# Mutating an antibody Fv against an Acetobacter RNase A-like protein

The target was an RNase A-like domain-containing protein from Acetobacter: MEAGKEIDLEPLNHLGAGGYVLSNHVALTDERIAYRFTVEKRPAVSCFASAKEAEDVIGRVLHENGHKIDHWLKTARKGAKLEVEGRVSEEGAFIVRATDRERRRARSIQIVIVNEVLNGLVYYIHTFRLY

The starting Fv, numbered sequentially along each chain, was: VH: EVQLVQSGAEVKKPGESLKISCKGSGYNFTDHWIGWVRQMPGKGLEWMGFIYPKGGNTNYAPSFQGQVTISADKSISTAYLQWSSLKASDTAMYYCARGLDDGYYLNYGSWGQGTLVTVSS VL: DIQMTQSPSSLSASVGDRVTITCRASQSVDLELAWYQQKPGKAPKLLIYAFSTLQSGVPSRFSGSGSGTDFTLTISSLQPEDFATYYCQQNNYFPLTFGQGTKVEIK

Folding the sequences together gives this model.
């Protein structure tokens, strides 16, 4: 039995990081992406096609890093950050570059989490990068 | 293996023109941004700008906009940095660099050996 | 433009010392921070990108941490070949910008 080893994977879609993550990376319109290039001057943007895709990918990668995260939660100070990473194969996870605006499928994700309670969870997702 | 080979050192006088080169090999030249970085004697690194050879797209740091021209010749896998009228303050080492295949192509994993440009009367 | 400020500007250390170098951005650069090493007369060498990812071939004594505006390069046990100048660079926004550099010297 895996009691006590699971990390709740729902926080991405409802927590403070979700609003930050969603507005910058999830289901962006072409207009929003163009704004990120022309006004925000970004060279590239990490994108998920939908919130469902983002939740599935991030949830899986957090689960795969569960032992690392559990150890970190016990030893790190409040507000500390942890980087975890994993593989990505989903078509809805992609990178767009300023120069050609073409979607390139991602192969990996790097996720930064923060050791602070948010919306009833013991940590939250600060940001991520696809590559 | 990715390699960037730059043209040789230059000694010039103020007012002269100059075009230095950076030849790429070991990868598909047109698919990667080539950046240029200046290092004045005893100083740090300064990003000057880049070119995306496929479309010819350029981006310049504001202090270099209008001061230099970045270009490329895809047929010979070569990027260029060019001045129409050199100043003594252009004396520096100039590096070209190519980004990693990390999705963003802006982390410079491969560098040319540098081209020393000396501008003096 | 994003200003990148390194601290300290220089330091003296002995072989075996733990060395930390900090880099502060004038606004958040998210995860898009790289560290370069440069030895006199040589081109820069990429050590770390995406704030914490170690470039292939770089010894594991190098590590990166931070996010947003505050980043740290750590050398856990300084070796003779590590005496060099170190630069951070952000690539989250055009124009790309370097820190002013940190020179690590023999004590």
């Amino acid at each position: 039995m895996e009691a006590g080893k699971e990390i709740d994977l729902e926080p991405l879609n409802h927590l403070g990081a979700g609003g930050y993550v969603l507005s910058n990376h999830v289901a962006l319109t072409d207009e929003r992406i163009a704004y990120r290039f022309t006004v925000e001057k970004r060279p590239a943007v990490s994108c998920f096609a939908s919130a469902k895709e983002a939740e599935d990918v991030i949830g899986r990668v957090l689960h795969e890093n569960g032992h690392k995260i559990d150890h970190w939660l016990k030893t790190a100070r409040k507000g500390a950050k942890l980087e975890v990473e994993g593989r990505v194969s989903e078509e809805g996870a992609f990178i767009v570059r300023a120069t050609d605006r073409e979607r390139r499928r991602a192969r990996s994700i790097q996720i930064v989490i923060v050791n602070e309670v948010l919306n009833g969870l013991v940590y939250y997702i600060h940001t991520f990068r696809l590559y | 293996e990715v390699q960037l080979v730059q043209s040789g050192a230059e000694v010039k006088k103020p007012g002269e023109s100059l075009k230095i080169s950076c030849k790429g090999s070991g990868y598909n030249f047109t698919d990667h941004w080539i950046g240029w970085v200046r290092q004045m004697p005893g100083k740090g690194l300064e990003w000057m700008g880049f070119i995306y050879p496929k479309g010819g797209n350029t981006n310049y740091a504001p202090s270099f906009q209008g001061q230099v021209t970045i270009s490329a010749d895809k047929s010979i896998s070569t990027a260029y940095l060019q001045w129409s009228s050199l100043k003594a303050s252009d004396t520096a080492m100039y590096y070209c660099a190519r980004g990693l295949d990390d999705g963003y192509y802006l982390n410079y994993g491969s560098w040319g050996q540098g081209t020393l440009v000396t501008v003096s009367s | 433009d994003i200003q990148m400020t390194q601290s300290p500007s220089s330091l003296s250390a002995s072989v075996g010392d733990r060395v930390t170098i900090t880099c502060r951005a004038s606004q958040s650069v998210d995860l898009e921070l790289a560290w370069y090493q440069q030895k006199p007369g040589k081109a820069p060498k990429l050590l770390i990108y995406a704030f914490s990812t170690l470039q292939s071939g770089v010894p594991s004594r190098f590590s990166g941490s931070g996010s947003g505006t505050d980043f740290t390069l750590t050398i856990s046990s300084l070796q003779p070949e590590d005496f060099a100048t170190y630069y951070c660079q952000q690539n989250n926004y055009f124009p790309l910008t370097f820190g002013q550099g940190t020179k690590v010297e023999i004590k």

All structures and binding outcomes here were predicted, and none was tested experimentally.

Mutant 1. With heavy-chain Gly103Arg + Tyr105Pro and light-chain Asp30Glu, predicted association with the target improved over the starting design. In CDR-H3, Arg103 rested against target Arg107 and Tyr131 where glycine had offered little contact, while Pro105 gave up most of the tyrosine's contact with target Arg97. In CDR-L1, Glu30 traded a hydrogen bond to target Thr127 for salt bridges with target Arg42 and Arg129, plausibly thanks to its longer reach. This became the current lead.

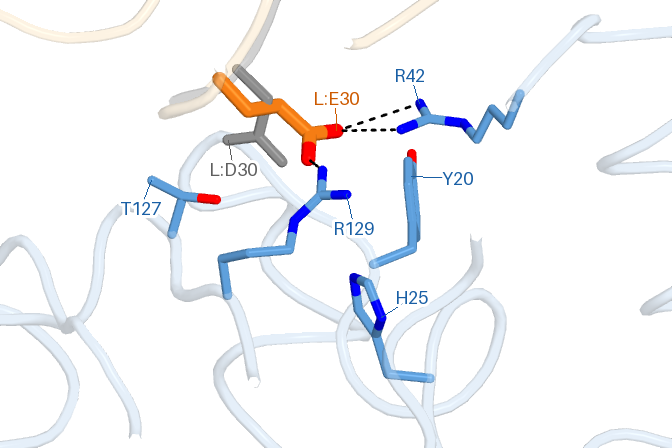
Light-chain Asp30Glu near target Arg42, Thr127 and Arg129, with the old side chain gray, the new one orange and target residues blue. These views use one predicted model apiece and draw its polar contacts as dashes; some don't hold up in repeat predictions, and the text doesn't count them.

Mutant 2. Bearing heavy-chain Leu106Trp and light-chain Leu31Ala + Asn92Glu, the Fv was predicted to bind far less strongly than the current lead. Heavy-chain Leu106 had touched target Pro43, light-chain Leu31 had covered a strand patch around target Thr127, and light-chain Asn92 had hydrogen-bonded to target Arg129. The mutant could not be placed reliably on the target, leaving the cause unclear, and it was dropped.

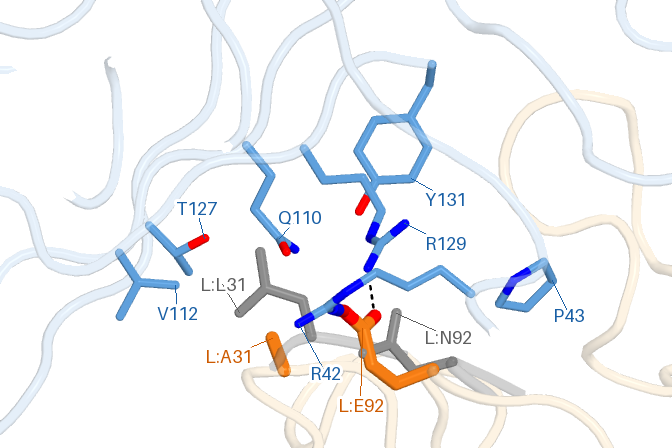
Light-chain Leu31Ala + Asn92Glu with target Arg42, Gln110, Thr127 and Arg129.

Mutant 3. Swapped into the current lead, heavy-chain Asn57Leu and light-chain Asn92Gly + Tyr93Ala impaired predicted binding. In CDR-H2, Leu57 still touched target Thr99 but lacked the amide that had bonded to its backbone. In CDR-L3, Gly92 exchanged the hydrogen bond to target Arg129 for one from its own backbone to target Arg42, and Ala93 met target Lys41 where the tyrosine had engaged Glu40 and Arg42. Losing these polar side chains probably hurt, and the lead stayed.

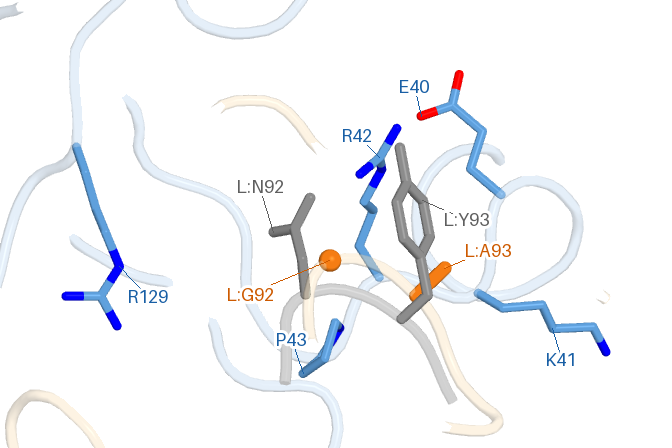
Light-chain Asn92Gly + Tyr93Ala beside target Glu40, Lys41, Arg42 and Arg129.

Mutant 4. With heavy-chain Phe50Thr and light-chain Glu32Tyr + Phe94Ala, modelled association deteriorated sharply. No trustworthy pose emerged, so only the old contacts offered clues. Heavy-chain Phe50 had leaned on target Thr99, light-chain Glu32 had formed a salt bridge with target Arg129, and light-chain Phe94 had lain along target Lys41 to Pro43. Removing that charge and both phenylalanines probably cost too much, and none of the mutations was kept.

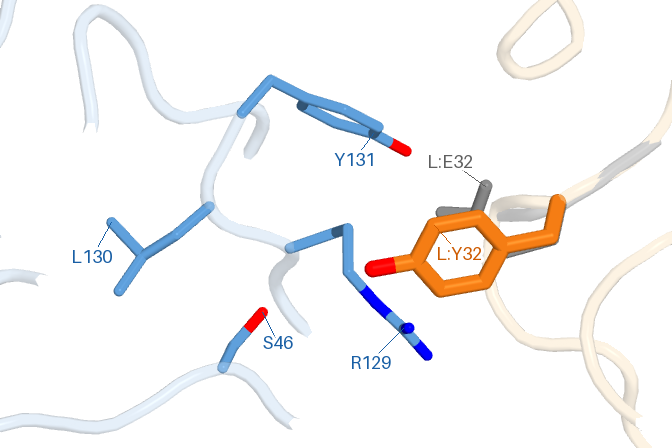
Light-chain Glu32Tyr, overlaid on the earlier pose, near target Arg129 and Tyr131.

Mutant 5. Bearing heavy-chain Asp102Ser + Tyr104Thr and light-chain Thr53Ile, the Fv was expected to bind much more weakly. In CDR-H3, Asp102 had paired with target Arg97 and Arg104, and Tyr104 had rested on target Tyr131. Light-chain Thr53 had hydrogen-bonded to target Gln110. Serine lacks the charge and isoleucine the hydroxyl for those polar contacts, although without a dependable pose this explanation remained tentative. The lead was unchanged.

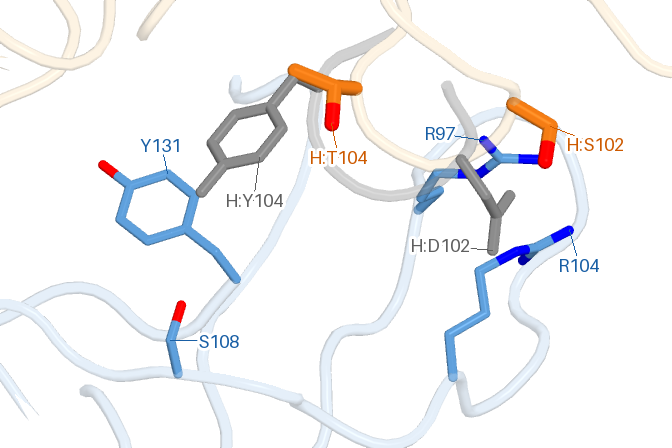
Heavy-chain Asp102Ser + Tyr104Thr, overlaid on the earlier pose, with target Arg97, Arg104 and Tyr131.

Mutant 6. Introduced into the current lead, heavy-chain Trp33Leu + Leu106Trp and light-chain Asn92Glu boosted predicted binding. Light-chain Glu92 replaced a hydrogen bond with salt bridges to target Arg42 and Arg129. Heavy-chain Trp106 spread across target Pro43, Ala98 and Thr99, while Leu33 in CDR-H1 largely withdrew from target Arg97 and Thr99. Two of these mutations had appeared in mutant 2, so context mattered: perhaps the new tryptophan needed the room vacated by the old one. All three were carried forward.

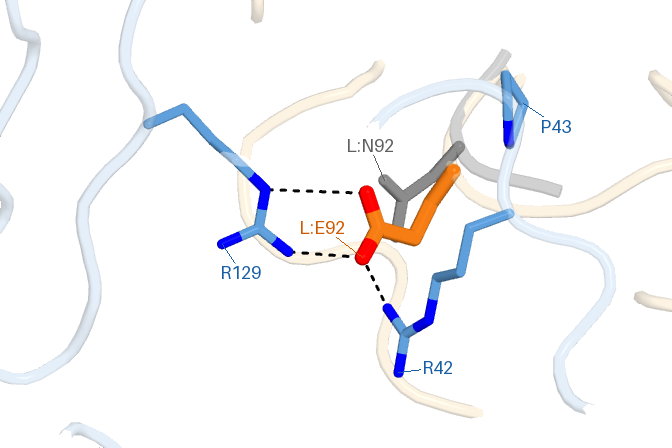
Light-chain Asn92Glu beside target Arg42, Pro43 and Arg129.

Mutant 7. With heavy-chain Arg103Leu and light-chain Leu31Phe + Phe94Thr, computed association fell steeply. Heavy-chain Arg103 had sat close to the like-charged target Arg107, but had also bonded to target Ser108 and touched Tyr131. Light-chain Leu31 had fitted against the target's strands, where phenylalanine may have been too bulky, and light-chain Phe94 had covered the target's Lys41 loop. No credible pose was available to test these ideas, and the lead stood.

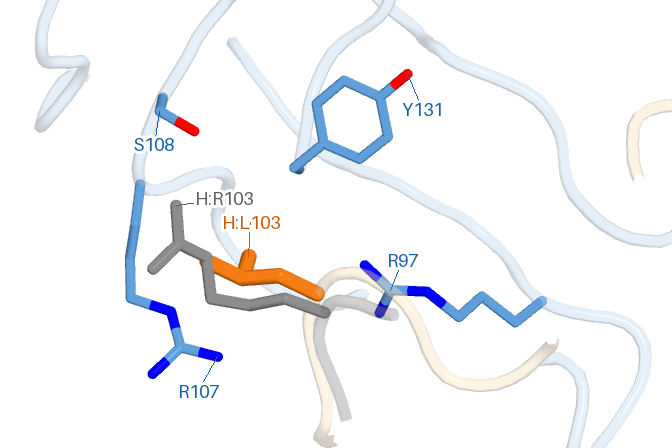
Heavy-chain Arg103Leu, overlaid on the earlier pose, near target Arg107, Ser108 and Tyr131.

Mutant 8. Bearing heavy-chain Gly55Asn and light-chain Leu96Phe, the Fv was predicted to bind more strongly. In CDR-H2, Asn55 added a hydrogen bond to the backbone of target Thr99, where glycine had made no consistent contact. In CDR-L3, Phe96 settled against target Pro43, which leucine had only grazed. Aromatic rings pair well with proline, so either mutation could have helped, and both entered the lead.

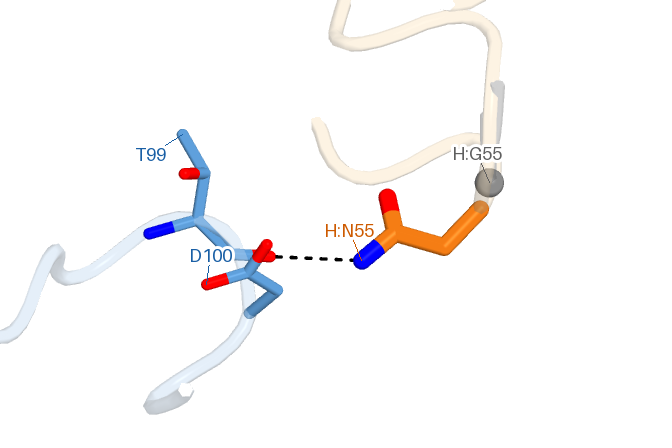
Heavy-chain Gly55Asn next to target Thr99 and Asp100.

Mutant 9. Placed in the current lead, heavy-chain Tyr52Ser + Arg103Ser + Tyr104Gln severely impaired modelled binding. Tyr52 in CDR-H2 had touched target Thr99 and Asp100 and hydrogen-bonded to target Arg104, and serine kept none of this. Both new CDR-H3 residues still reached target Tyr131, but Ser103 lost target Arg107 and Ser108. The two serines were probably too short to replace what they displaced, and the mutant was set aside.

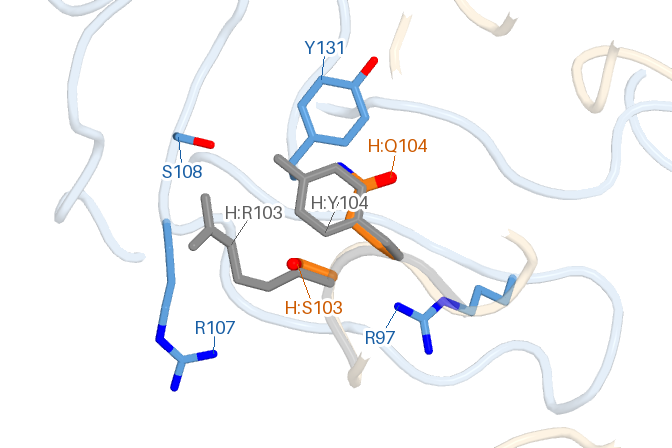
Heavy-chain Arg103Ser + Tyr104Gln with target Arg107, Ser108 and Tyr131.

Mutant 10. With heavy-chain Gly56Ser + Leu100Gly and light-chain Leu31Ala, predicted association improved. Neither heavy-chain position contacted the target consistently before or after, and light-chain Ala31 only skimmed the strands that leucine had covered. Its neighbors gained, however: light-chain Val29 and Glu30 made backbone hydrogen bonds to target Lys81, and Glu30 recovered a salt bridge to target Arg42 lost in mutant 6. The smaller residue may have let CDR-L1 resettle in this background. This became the current lead.

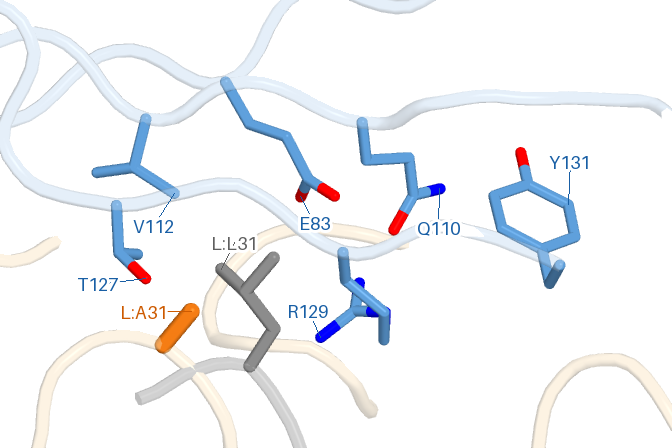
Light-chain Leu31Ala facing target Gln110, Val112, Thr127 and Arg129.

Mutant 11. Bearing heavy-chain Tyr104Glu + Pro105Leu and light-chain Ser52Met, the Fv bound far less strongly in the prediction. Heavy-chain Glu104 lost the tyrosine's faint contacts, Leu105 touched target Arg97 as proline had, and light-chain Met52 moved against target Glu83. Those changes explained little. Nearby, though, heavy-chain Asp102 lost its backbone hydrogen bond to target Arg97, and heavy-chain Trp106 lost contact with the same residue, suggesting that the rigid proline had helped shape CDR-H3. The lead was retained.

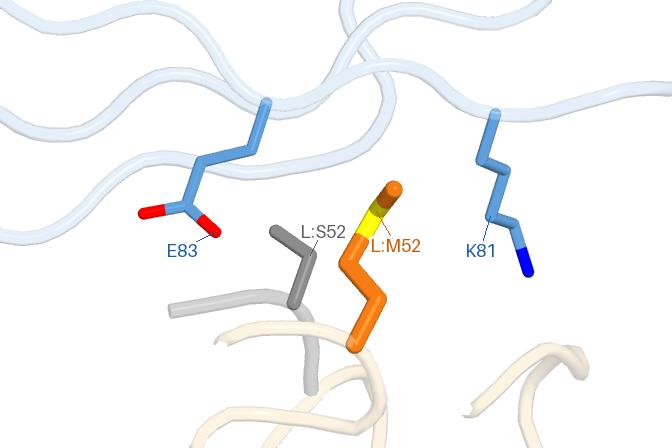
Light-chain Ser52Met near target Lys81 and Glu83.

Mutant 12. Swapped into the current lead, heavy-chain Asn28Thr + Tyr104Asn and light-chain Ser28Gly strengthened computed binding. Heavy-chain Tyr104 had only brushed target Gln110, Arg129 and Tyr131, light-chain Ser28 had grazed target His126, and heavy-chain Asn28 had made no lasting contact. None of the replacements engaged the target steadily, so the contacts did not explain the gain. All three were carried forward.

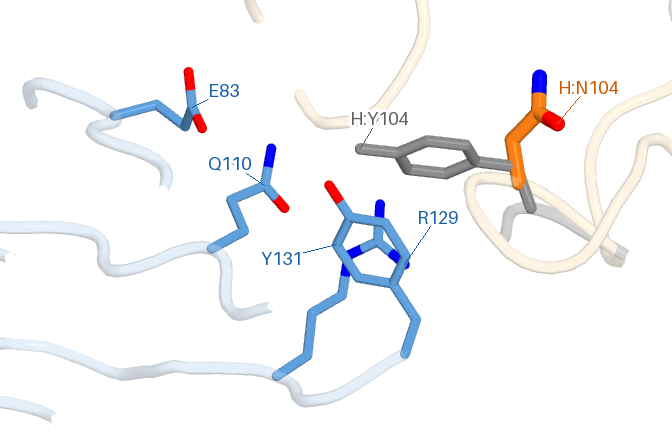
Heavy-chain Tyr104Asn with target Gln110, Arg129 and Tyr131.

Mutant 13. With heavy-chain Arg103Gly and light-chain Glu30Asp, both returns to starting residues, predicted association deteriorated greatly. Heavy-chain Arg103 had by now formed a salt bridge with target Glu85 and a backbone hydrogen bond to target Arg129, and glycine made neither. Light-chain Glu30 had engaged target Arg42, Lys81, His126 and Thr127, whereas aspartate scarcely reached Thr127. Length seemed to matter as well as charge, although the two effects could not be separated. Neither reversion was kept.

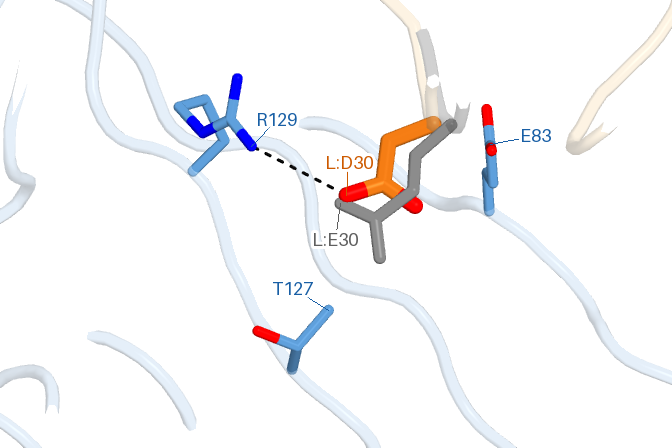
Light-chain Glu30Asp, with the old binder overlaid on the new pose, near target Thr127 and Arg129.

Mutant 14. Bearing heavy-chain Asn57Ala + Arg103Tyr and light-chain Tyr93Leu, the Fv was expected to bind much less strongly. Each position kept some packing but shed polar contacts: heavy-chain Ala57 with the backbone of target Thr99, heavy-chain Tyr103 with target Glu85 and Arg129, and light-chain Leu93 with target Arg42. The pose also shifted, and light-chain Glu30 lost its salt bridge. Packing alone apparently could not compensate, and the lead stayed.

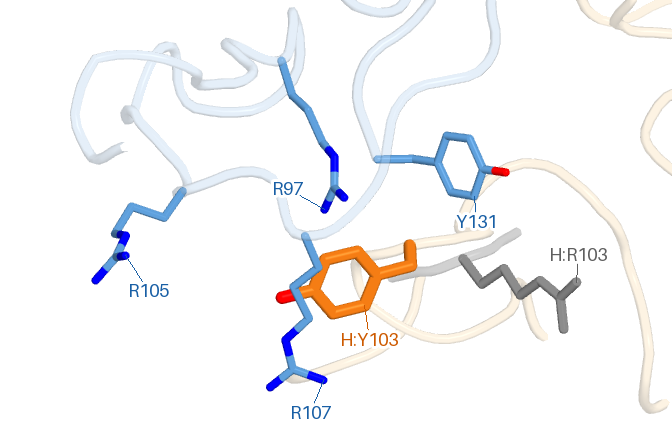
Heavy-chain Arg103Tyr, with the old binder overlaid on the new pose, near target Arg97, Arg107 and Tyr131.

The best design overall was mutant 12, which also inherited the mutations of mutants 1, 6, 8 and 10. Its interface was confidently modelled, and its predicted binding was far better than that of the starting Fv.

Its sequence was: VH: EVQLVQSGAEVKKPGESLKISCKGSGYTFTDHLIGWVRQMPGKGLEWMGFIYPKNSNTNYAPSFQGQVTISADKSISTAYLQWSSLKASDTAMYYCARGGDDRNPWNYGSWGQGTLVTVSS VL: DIQMTQSPSSLSASVGDRVTITCRASQGVEAELAWYQQKPGKAPKLLIYAFSTLQSGVPSRFSGSGSGTDFTLTISSLQPEDFATYYCQQNEYFPFTFGQGTKVEIK

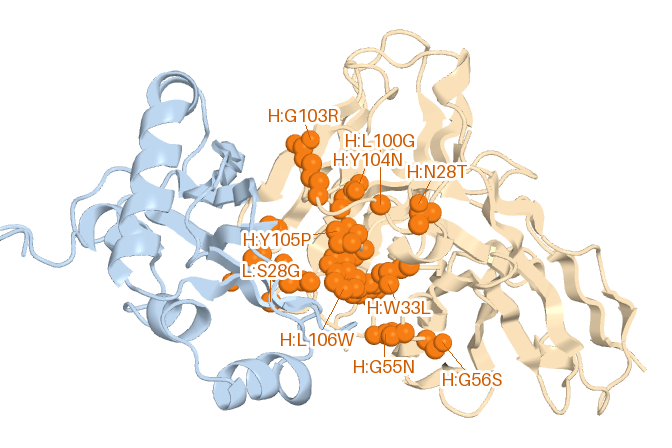
The whole final complex, with the target pale blue, the binder pale orange and side chains that differ from the start as orange spheres.

The predictions favored a binder that met this target's arginines with acidic side chains. Light-chain Glu30 and Glu92 paired with target Arg42, light-chain Glu32 with target Arg129, and heavy-chain Asp102 with target Arg97. Heavy-chain position 103 suited a long, basic arginine, which reached target Glu85 while lying against Tyr131.

They also favored aromatic rings supported by hydrogen bonds. Heavy-chain Trp106 and light-chain Phe94 and Phe96 gathered around target Pro43, with light-chain Tyr93 bonded to target Arg42. Heavy-chain Phe50 and Tyr52 touched target Thr99, whose backbone was held by the amides of heavy-chain Asn55 and Asn57. On the strands, light-chain Phe51 covered target Lys81, Glu83 and Val112, and light-chain framework residues 66 to 68 bonded to target Gly79 and Lys81. Small residues were accommodated at light-chain 31 and heavy-chain 100.

The predictions disfavored shortening or neutralizing the charged contacts, trimming the rings at heavy-chain 50 and 52 or light-chain 93 and 94, making heavy-chain 57 nonpolar, and exchanging heavy-chain Pro105 for leucine. Because every mutant combined several mutations, each preference remained an inference, and the same mutation could fare differently with different neighbors.